Target, D-aminoacyl-tRNA deacylase from Candidatus Collierbacteria: MIAVVQNIDSGSVSFKNDSNSQRKSQMGLIVFLGVSKTDTERDVEKVSNKLLKLRVFPDSDQKMNLDIKSVGGEILLISQFTLLGNLKGNNRPDFTNAAEKELASNLYEQFADKLTEAGVRVTKGYFGEHMKIQVDLNGPVTIILDSEKL

Starting minibinder: GRYNVSAIQDPDTGEIQNLLVRDRETKELTPPQQGDFREQFAGLSDEEFEEVMDLAREAVRAQQ

A model of the two together, with the target as the first chain:
Amino acid sequence: MIAVVQNIDSGSVSFKNDSNSQRKSQMGLIVFLGVSKTDTERDVEKVSNKLLKLRVFPDSDQKMNLDIKSVGGEILLISQFTLLGNLKGNNRPDFTNAAEKELASNLYEQFADKLTEAGVRVTKGYFGEHMKIQVDLNGPVTIILDSEKL
Amino acid sequence: GRYNVSAIQDPDTGEIQNLLVRDRETKELTPPQQGDFREQFAGLSDEEFEEVMDLAREAVRAQQ
């Protein structure tokens, strides 16, 4: 399971062709979640727990010592199967390691539930749809969480 | 410049991975991309694409 994480001041997600579908998130993180075909609830637990403990927000001394709960941050959670792209010997990405839609949807929803149960507001994207995503970034911080390396 | 760009380098292959591109004018964030970036960013001119890729290489160097 792979999560790509960026700090945001705000964000939104909508259907690509429907601005009326817009969902908004305040200051916190945007998280792109990729679910592999071998992922389980244990991978959800490992990545969600690590995400909640990330010290990526500045304290009063401008040091990255605070986690998302400490700053009252929100999570904009986007499902992204393209994170599991493989180019070994090819110019076109290979997505055979990406989970089937049912498994990916199930673990994505469990991931969102883990964050909500921890007391973090979660704004979900539109799973399996073409989305338009807009963000105000808070610095250039990008973090990759990989459940196979945790 | 017009774009914010973030990328990760695969430590084993040296390839750019997880390319994120934000258009500063529209605030639109392209989801993380793998692989054939020229095809995935076909809507950019060659000059704009080279700017994005230069920024991606800079982002990778800054992590070293």

All structures and binding effects here are computed predictions, not experimental findings.

Q: If the binder's Pro31→Met variant were made, would it be predicted to lose grip on the target?

A: Yes, its modelled grip loosens. Pro31 sits in a loop, against the target's Phe32 and Gln80, and with methionine the binder finds no reliable placement. Proline's ring restricts the backbone, so it may hold this loop in a shape that fits. The starting sequence remains the working design.

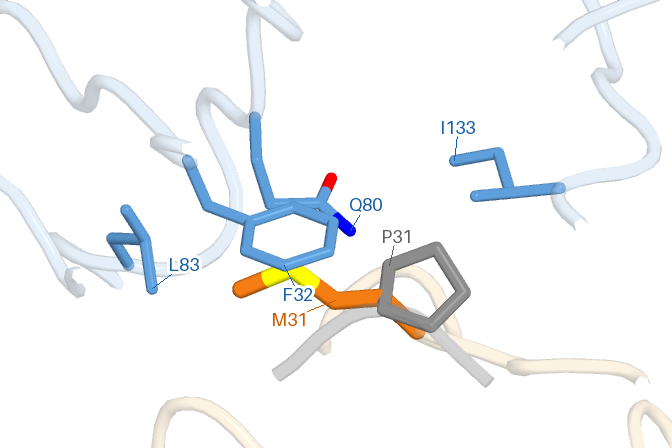
Pro31→Met near the target's Phe32 and Gln80, with the old side chain gray, the new one orange and target residues blue. Dashes in these pictures mark polar contacts in a single prediction; a bond that most other predictions lack is treated as absent in the text.

Q: Were the binder to carry Leu20→Gln, how would it fare against the working design?

A: Likely worse, so leucine stays. From the binder's second strand, Leu20 presses against the target's Gln6 and Phe32. The variant has no dependable pose, perhaps because a polar amide is a poor substitute for hydrocarbon beside an aromatic ring.

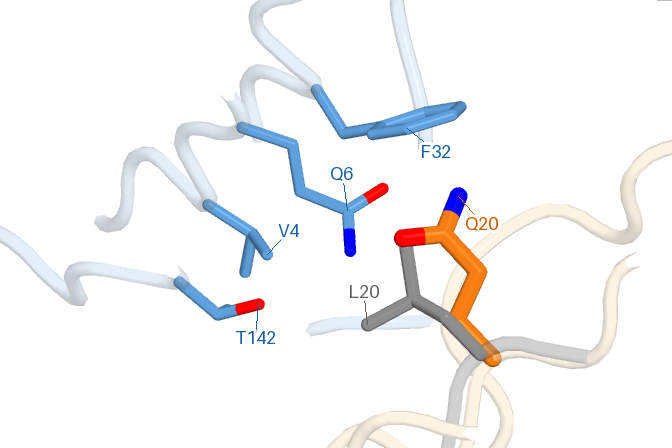
Leu20→Gln, laid onto the earlier pose, near the target's Gln6 and Phe32.

Q: What's the likely effect of Leu29→Lys?

A: A predicted loss in binding, and the swap is dropped. Leu29, on the third strand, rests on the target's Phe32 and Val135 while its backbone hydrogen bonds to that of Ile133. Lysine leaves the docking uncertain, plausibly because it brings a charge to a greasy patch.

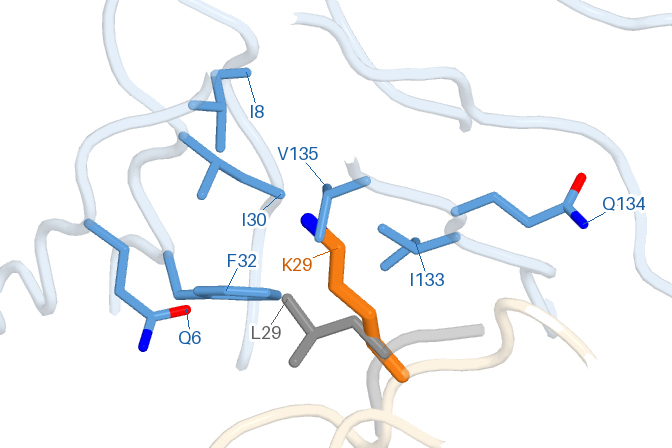
Leu29→Lys, laid onto the earlier pose, near the target's Phe32, Ile133 and Val135.

Q: Is any binding benefit expected from Ser6→Gln, Leu29→Tyr and Asp36→Leu together?

A: None. The set is a predicted liability and is discarded. Ser6, on the first strand, hydrogen bonds to the target's Thr142, and the loop residue Asp36 only grazes Leu87, Asn91 and Pro93. The larger glutamine or tyrosine could crowd the interface, but with no trustworthy pose and no swap isolated, the cause is open.

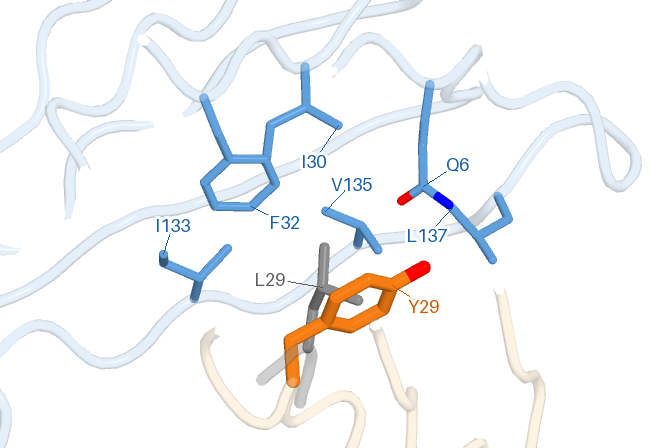
Leu29→Tyr, laid onto the earlier pose, near the target's Phe32, Ile133 and Val135.

Q: Would Leu29→His be expected to hurt how this binder sticks?

A: Yes, it's predicted to hurt, and the working design is unchanged. Leucine's contact with the target's Phe32 and Val135 again gives way to an unresolved pose. Like lysine and tyrosine, histidine carries a polar group, which this patch may have no way to satisfy.

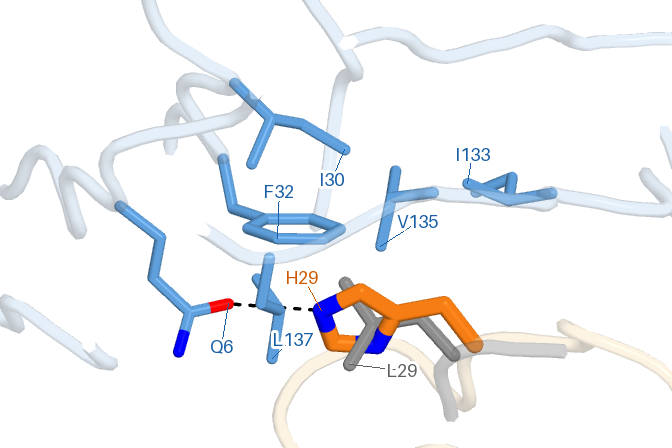
Leu29→His near the target's Phe32, Ile133 and Val135.

Q: Briefly, what does Asn18→Ala do to predicted binding?

A: It improves it greatly, and this variant becomes the working design. Asn18, on the second strand, leans on the target's Ile144, whereas alanine makes no lasting contact. The gains appear elsewhere: the binder's Ile8 meets the target's Val4, and the backbone of the binder's Pro32 hydrogen bonds to Gln80. Removing a polar amide from beside a hydrophobic residue may let the neighboring parts settle more snugly.

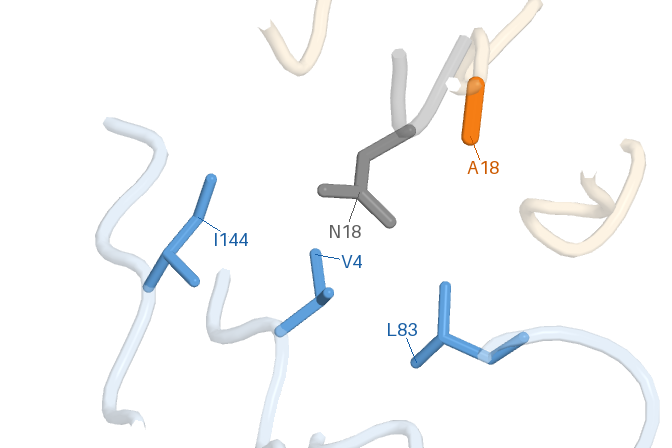
Asn18→Ala near the target's Val4, Leu83 and Ile144.

Q: If the Leu29→Ala variant were made, would its modelled grip weaken?

A: Yes, it is predicted to loosen, so Leu29 stays. Alanine keeps the backbone hydrogen bond to the target's Ile133 but no longer reaches Phe32 or Val135. The binder's Pro11 picks up the target's Lys149, and Pro31 picks up Ile133, apparently without making up for the lost hydrophobic contact in this design.

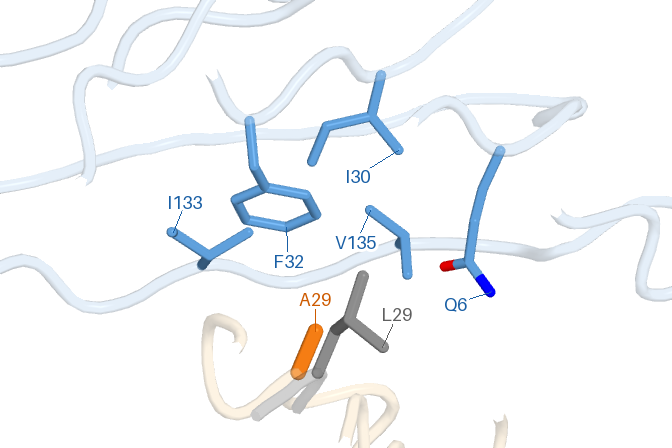
Leu29→Ala near the target's Phe32, Ile133 and Val135.

Q: Were the binder to carry Pro32→Val, how would it compare with the working design?

A: Likely worse, and proline is retained. This loop residue nestles against the target's Val4, Phe32 and Leu83, with a backbone hydrogen bond to Gln80. Valine holds no steady contact, and the binder shifts. Its Ser6 gains a hydrogen bond to the target's Gln6, but its Gln34 loses the one to Leu83's backbone. Valine is hydrophobic too, so proline's shape is probably what matters.

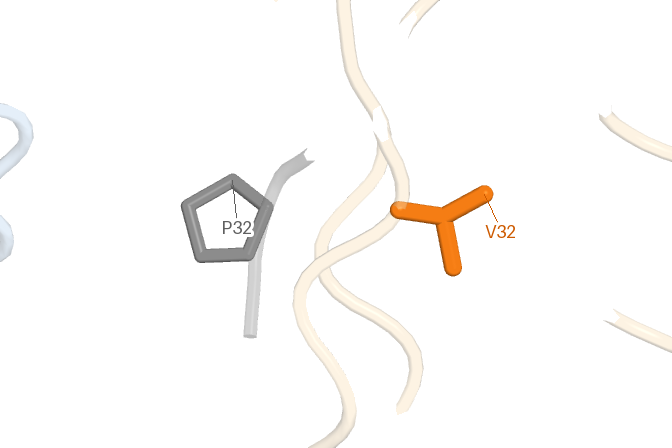
Pro32→Val, with the old binder laid onto the new pose and no target residue close enough to draw.

Q: What's the likely effect of combining Ile8→Leu, Pro31→Met and Gln34→Pro?

A: A large predicted loss in binding, so none is kept. On the first strand, Leu8 trades the target's Val4 for Thr142 while keeping Ile144. In the loop, Met31 adds contact with Leu83, but Pro34 only brushes Gly85 and lacks glutamine's hydrogen bond to Leu83's backbone. The binder's unchanged Pro32 also lets go of Val4, Phe32 and Gln80. A disturbed loop seems to outweigh small gains along the strands, though no single swap can be blamed.

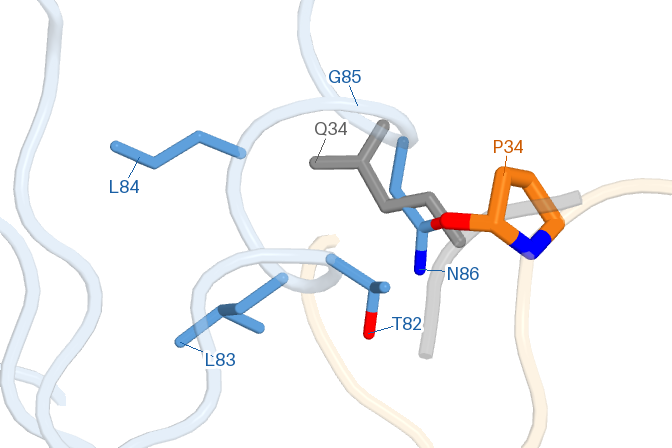
Gln34→Pro near the target's Leu83 and Gly85.

Q: Is any binding benefit expected from Gln33→Pro?

A: None. It's a severe predicted liability and is set aside. Gln33 lies against the target's Thr82, and with proline there is no convincing pose. Another proline straight after the binder's Pro31 and Pro32 removes a backbone NH and may force the loop into an unsuitable shape.

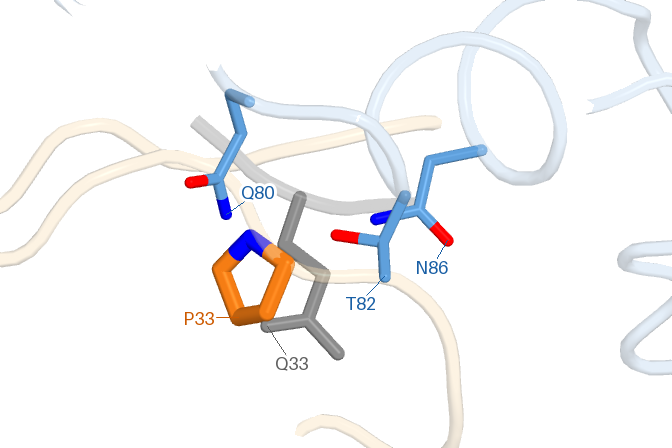
Gln33→Pro near the target's Gln80, Thr82 and Asn86.

Q: Would Arg22→Thr be expected to hurt how this binder sticks?

A: No, it should help, actually, and it joins the working design. Arg22, on the second strand, forms a salt bridge with the target's Asp136, hydrogen bonds to Val135's backbone and touches Val135 and Leu137. Threonine keeps only the Leu137 contact. Elsewhere, the binder's Asn4 gains Pro140 and its Ser6 engages the target's Gln6 and packs against Thr142, while Ile8 leaves Val4 and Glu28 leaves Lys132. Threonine suits strands, and its compactness may let the sheet sit closer. Arginine's charge may also be dispensable because the binder's Lys27 already pairs with Asp136.

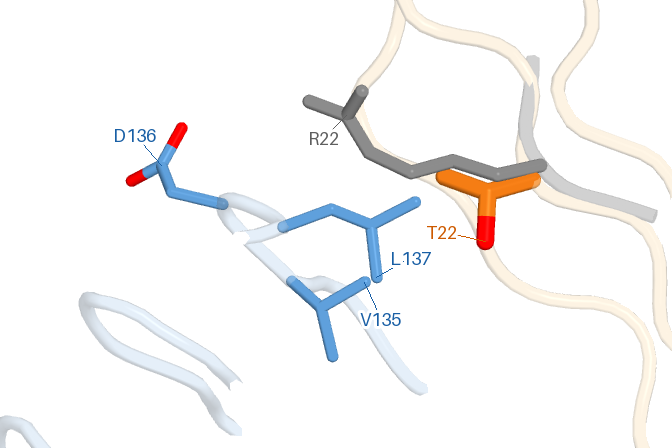
Arg22→Thr near the target's Val135, Asp136 and Leu137.

Q: Briefly, what do Ser6→Ala, Leu29→Ala and Glu50→Gln together do to predicted binding?

A: They improve it, and all are carried forward. Ala6 gives up serine's hydrogen bonds to the target's Gln6 and Thr142. Ala29 keeps its backbone bond and packing with Ile133 but loses Phe32 and Val135. Position 50, in the second helix, has no stable target contact either way.

The binder's Asn4 now hydrogen bonds to the target's Gln6 and Arg24 to Gly139's backbone, while Ile8 moves from Ile144 to Val4 and Gln34 loses a backbone bond to Thr82. Smaller side chains may allow a different seating, but no swap earns the credit alone. Leu29→Ala by itself was unfavorable in an earlier design, so either its effect depends on context or the other swaps outweigh it.

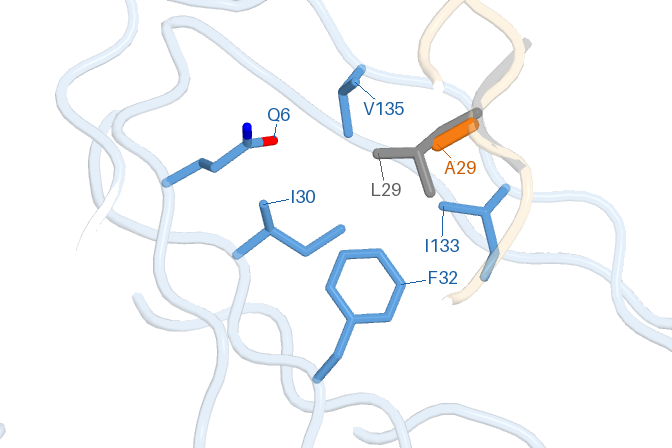
Leu29→Ala beside the target's Phe32, Ile133 and Val135.

Q: If the Pro31→Leu variant were made, would it be predicted to lose grip?

A: Yes, its modelled grip slackens, so Pro31 stays. Leucine keeps the target's Gln80 and reaches Leu83 but loses Phe32 and Ile133. The binder's Pro32 also loses Phe32 and its hydrogen bond to Gln80, and Lys27 stops packing against Asp136. As with methionine, a more flexible residue seems to unsettle the loop.

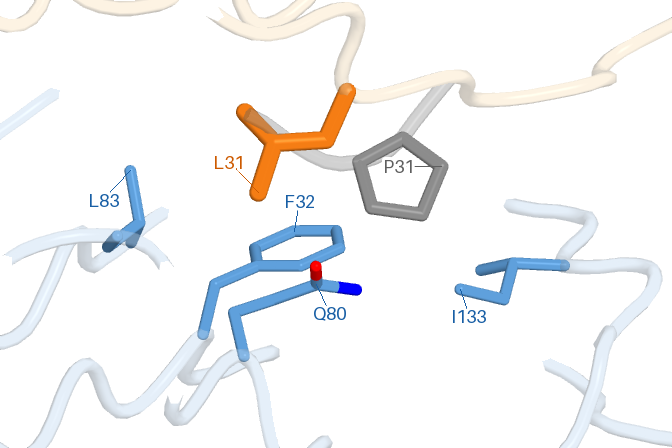
Pro31→Leu near the target's Phe32, Gln80, Leu83 and Ile133.

Q: Were the binder to carry Ala18→Val, Leu20→Gly and Glu28→Gly, how would it fare?

A: Likely far worse than the working design, which stands. Ala18 only skims the target's Leu83, and Glu28, on the third strand, skims Lys132 through Gln134. No credible pose emerges. Losing Leu20's contact with the target's Gln6 and Phe32 is a plausible cause, but glycines could also weaken the binder's sheet, and valine's part is unknown.

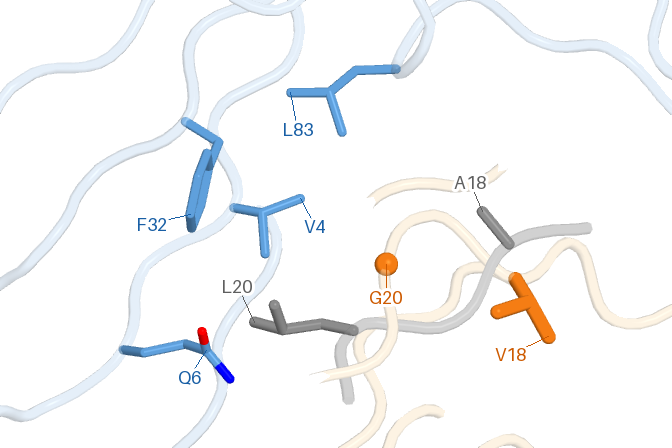
Leu20→Gly and Ala18→Val near the target's Gln6, Phe32 and Leu83.

Q: What's the likely effect of Glu15→Leu?

A: No real change in predicted binding, and the working design keeps glutamate. Neither side chain makes steady contact with the target from this loop, which probably explains why exchanging a charge for a hydrophobic group matters so little.

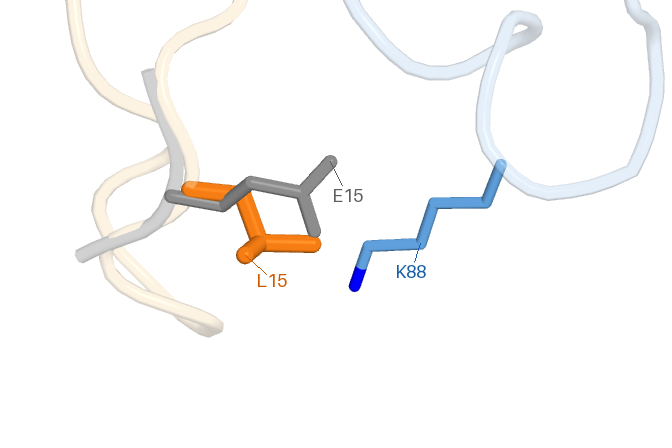
Glu15→Leu near the target's Lys88.

Q: Is any binding benefit expected from Ala7→Ser, Glu15→Asp and Leu20→Phe?

A: None. The combination is a major predicted liability and is dropped. Ala7, on the first strand, scarcely reaches the target's Ile144, and Glu15 has no steady contact. Suspicion falls on Phe20, which may be too bulky for leucine's place against the target's Gln6 and Phe32, but the pose is too uncertain to tell and the swap is not isolated.

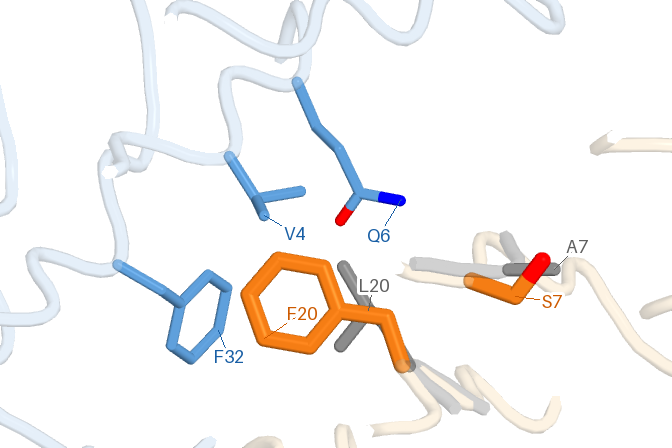
Leu20→Phe and Ala7→Ser near the target's Val4, Gln6 and Phe32.

Q: Would Ala6→Met, Ile8→Tyr and Lys27→Phe be expected to hurt how this binder sticks?

A: Yes, they're predicted to hurt badly, and none is adopted. Ala6 lies lightly against the target's Gln6 and Thr142, and Ile8 against Val4. Lys27, on the third strand, pairs its backbone with Val135 and forms a salt bridge with Asp136. The variant has no settled pose. Added bulk on the first strand and the loss of lysine's charge could each contribute.

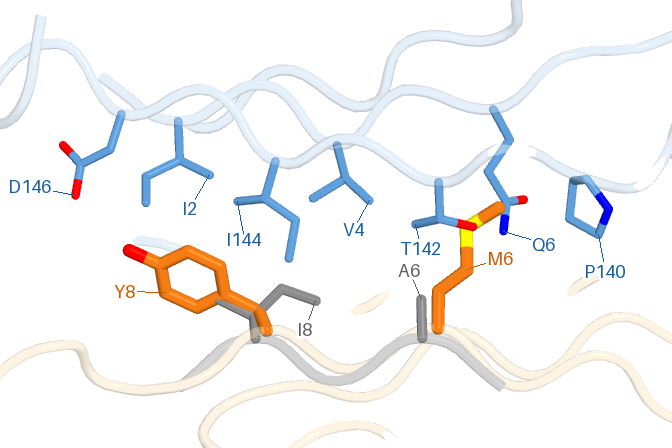
Ile8→Tyr and Ala6→Met, laid onto the earlier pose, near the target's Val4, Gln6 and Thr142.

The best design overall carries Ser6→Ala, Asn18→Ala, Arg22→Thr, Leu29→Ala and Glu50→Gln. It is predicted to bind far better than the starting design, with a confidently modelled interface.

Final sequence: GRYNVAAIQDPDTGEIQALLVTDRETKEATPPQQGDFREQFAGLSDEEFQEVMDLAREAVRAQQ

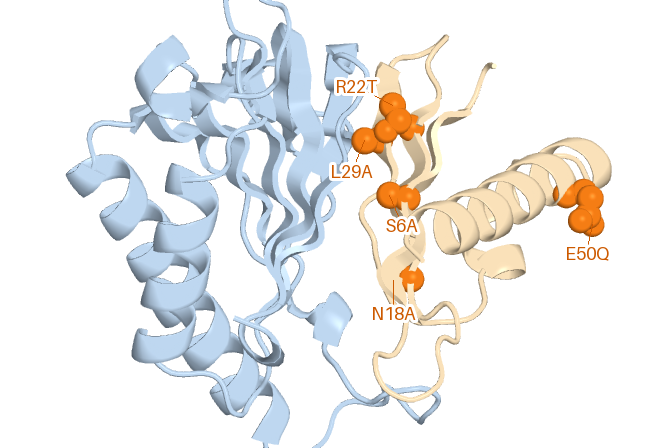
The whole final complex, with the target pale blue, the binder pale orange and side chains that differ from the start as orange spheres.

For this target, the predictions favor a binder that pairs a strand with the target's Ile133 to Val135 and covers the hydrophobic surface around Phe32. The binder's Thr26, Lys27 and Ala29 supply the backbone hydrogen bonds, and Lys27 offers a positive charge to Asp136. Leucine at binder position 20 and isoleucine at 8 cover the target's Phe32 and Val4. Prolines at 31 and 32 fit against Phe32 and Gln80, followed by glutamines at 33 and 34, the latter bonding to Leu83's backbone. The binder's Asn4 and Arg24 add polar contacts with the target's Gln6 and Gly139.

The predictions also favor compact side chains: alanine at binder position 18, threonine at 22 and, so far only in combination, alanines at 6 and 29. They disfavor polar or charged groups at 20 and 29, replacing Pro31 or Pro32, and adding a proline at 33. Extra bulk at 6, 8 or 20 is suspect, though tested only alongside other swaps.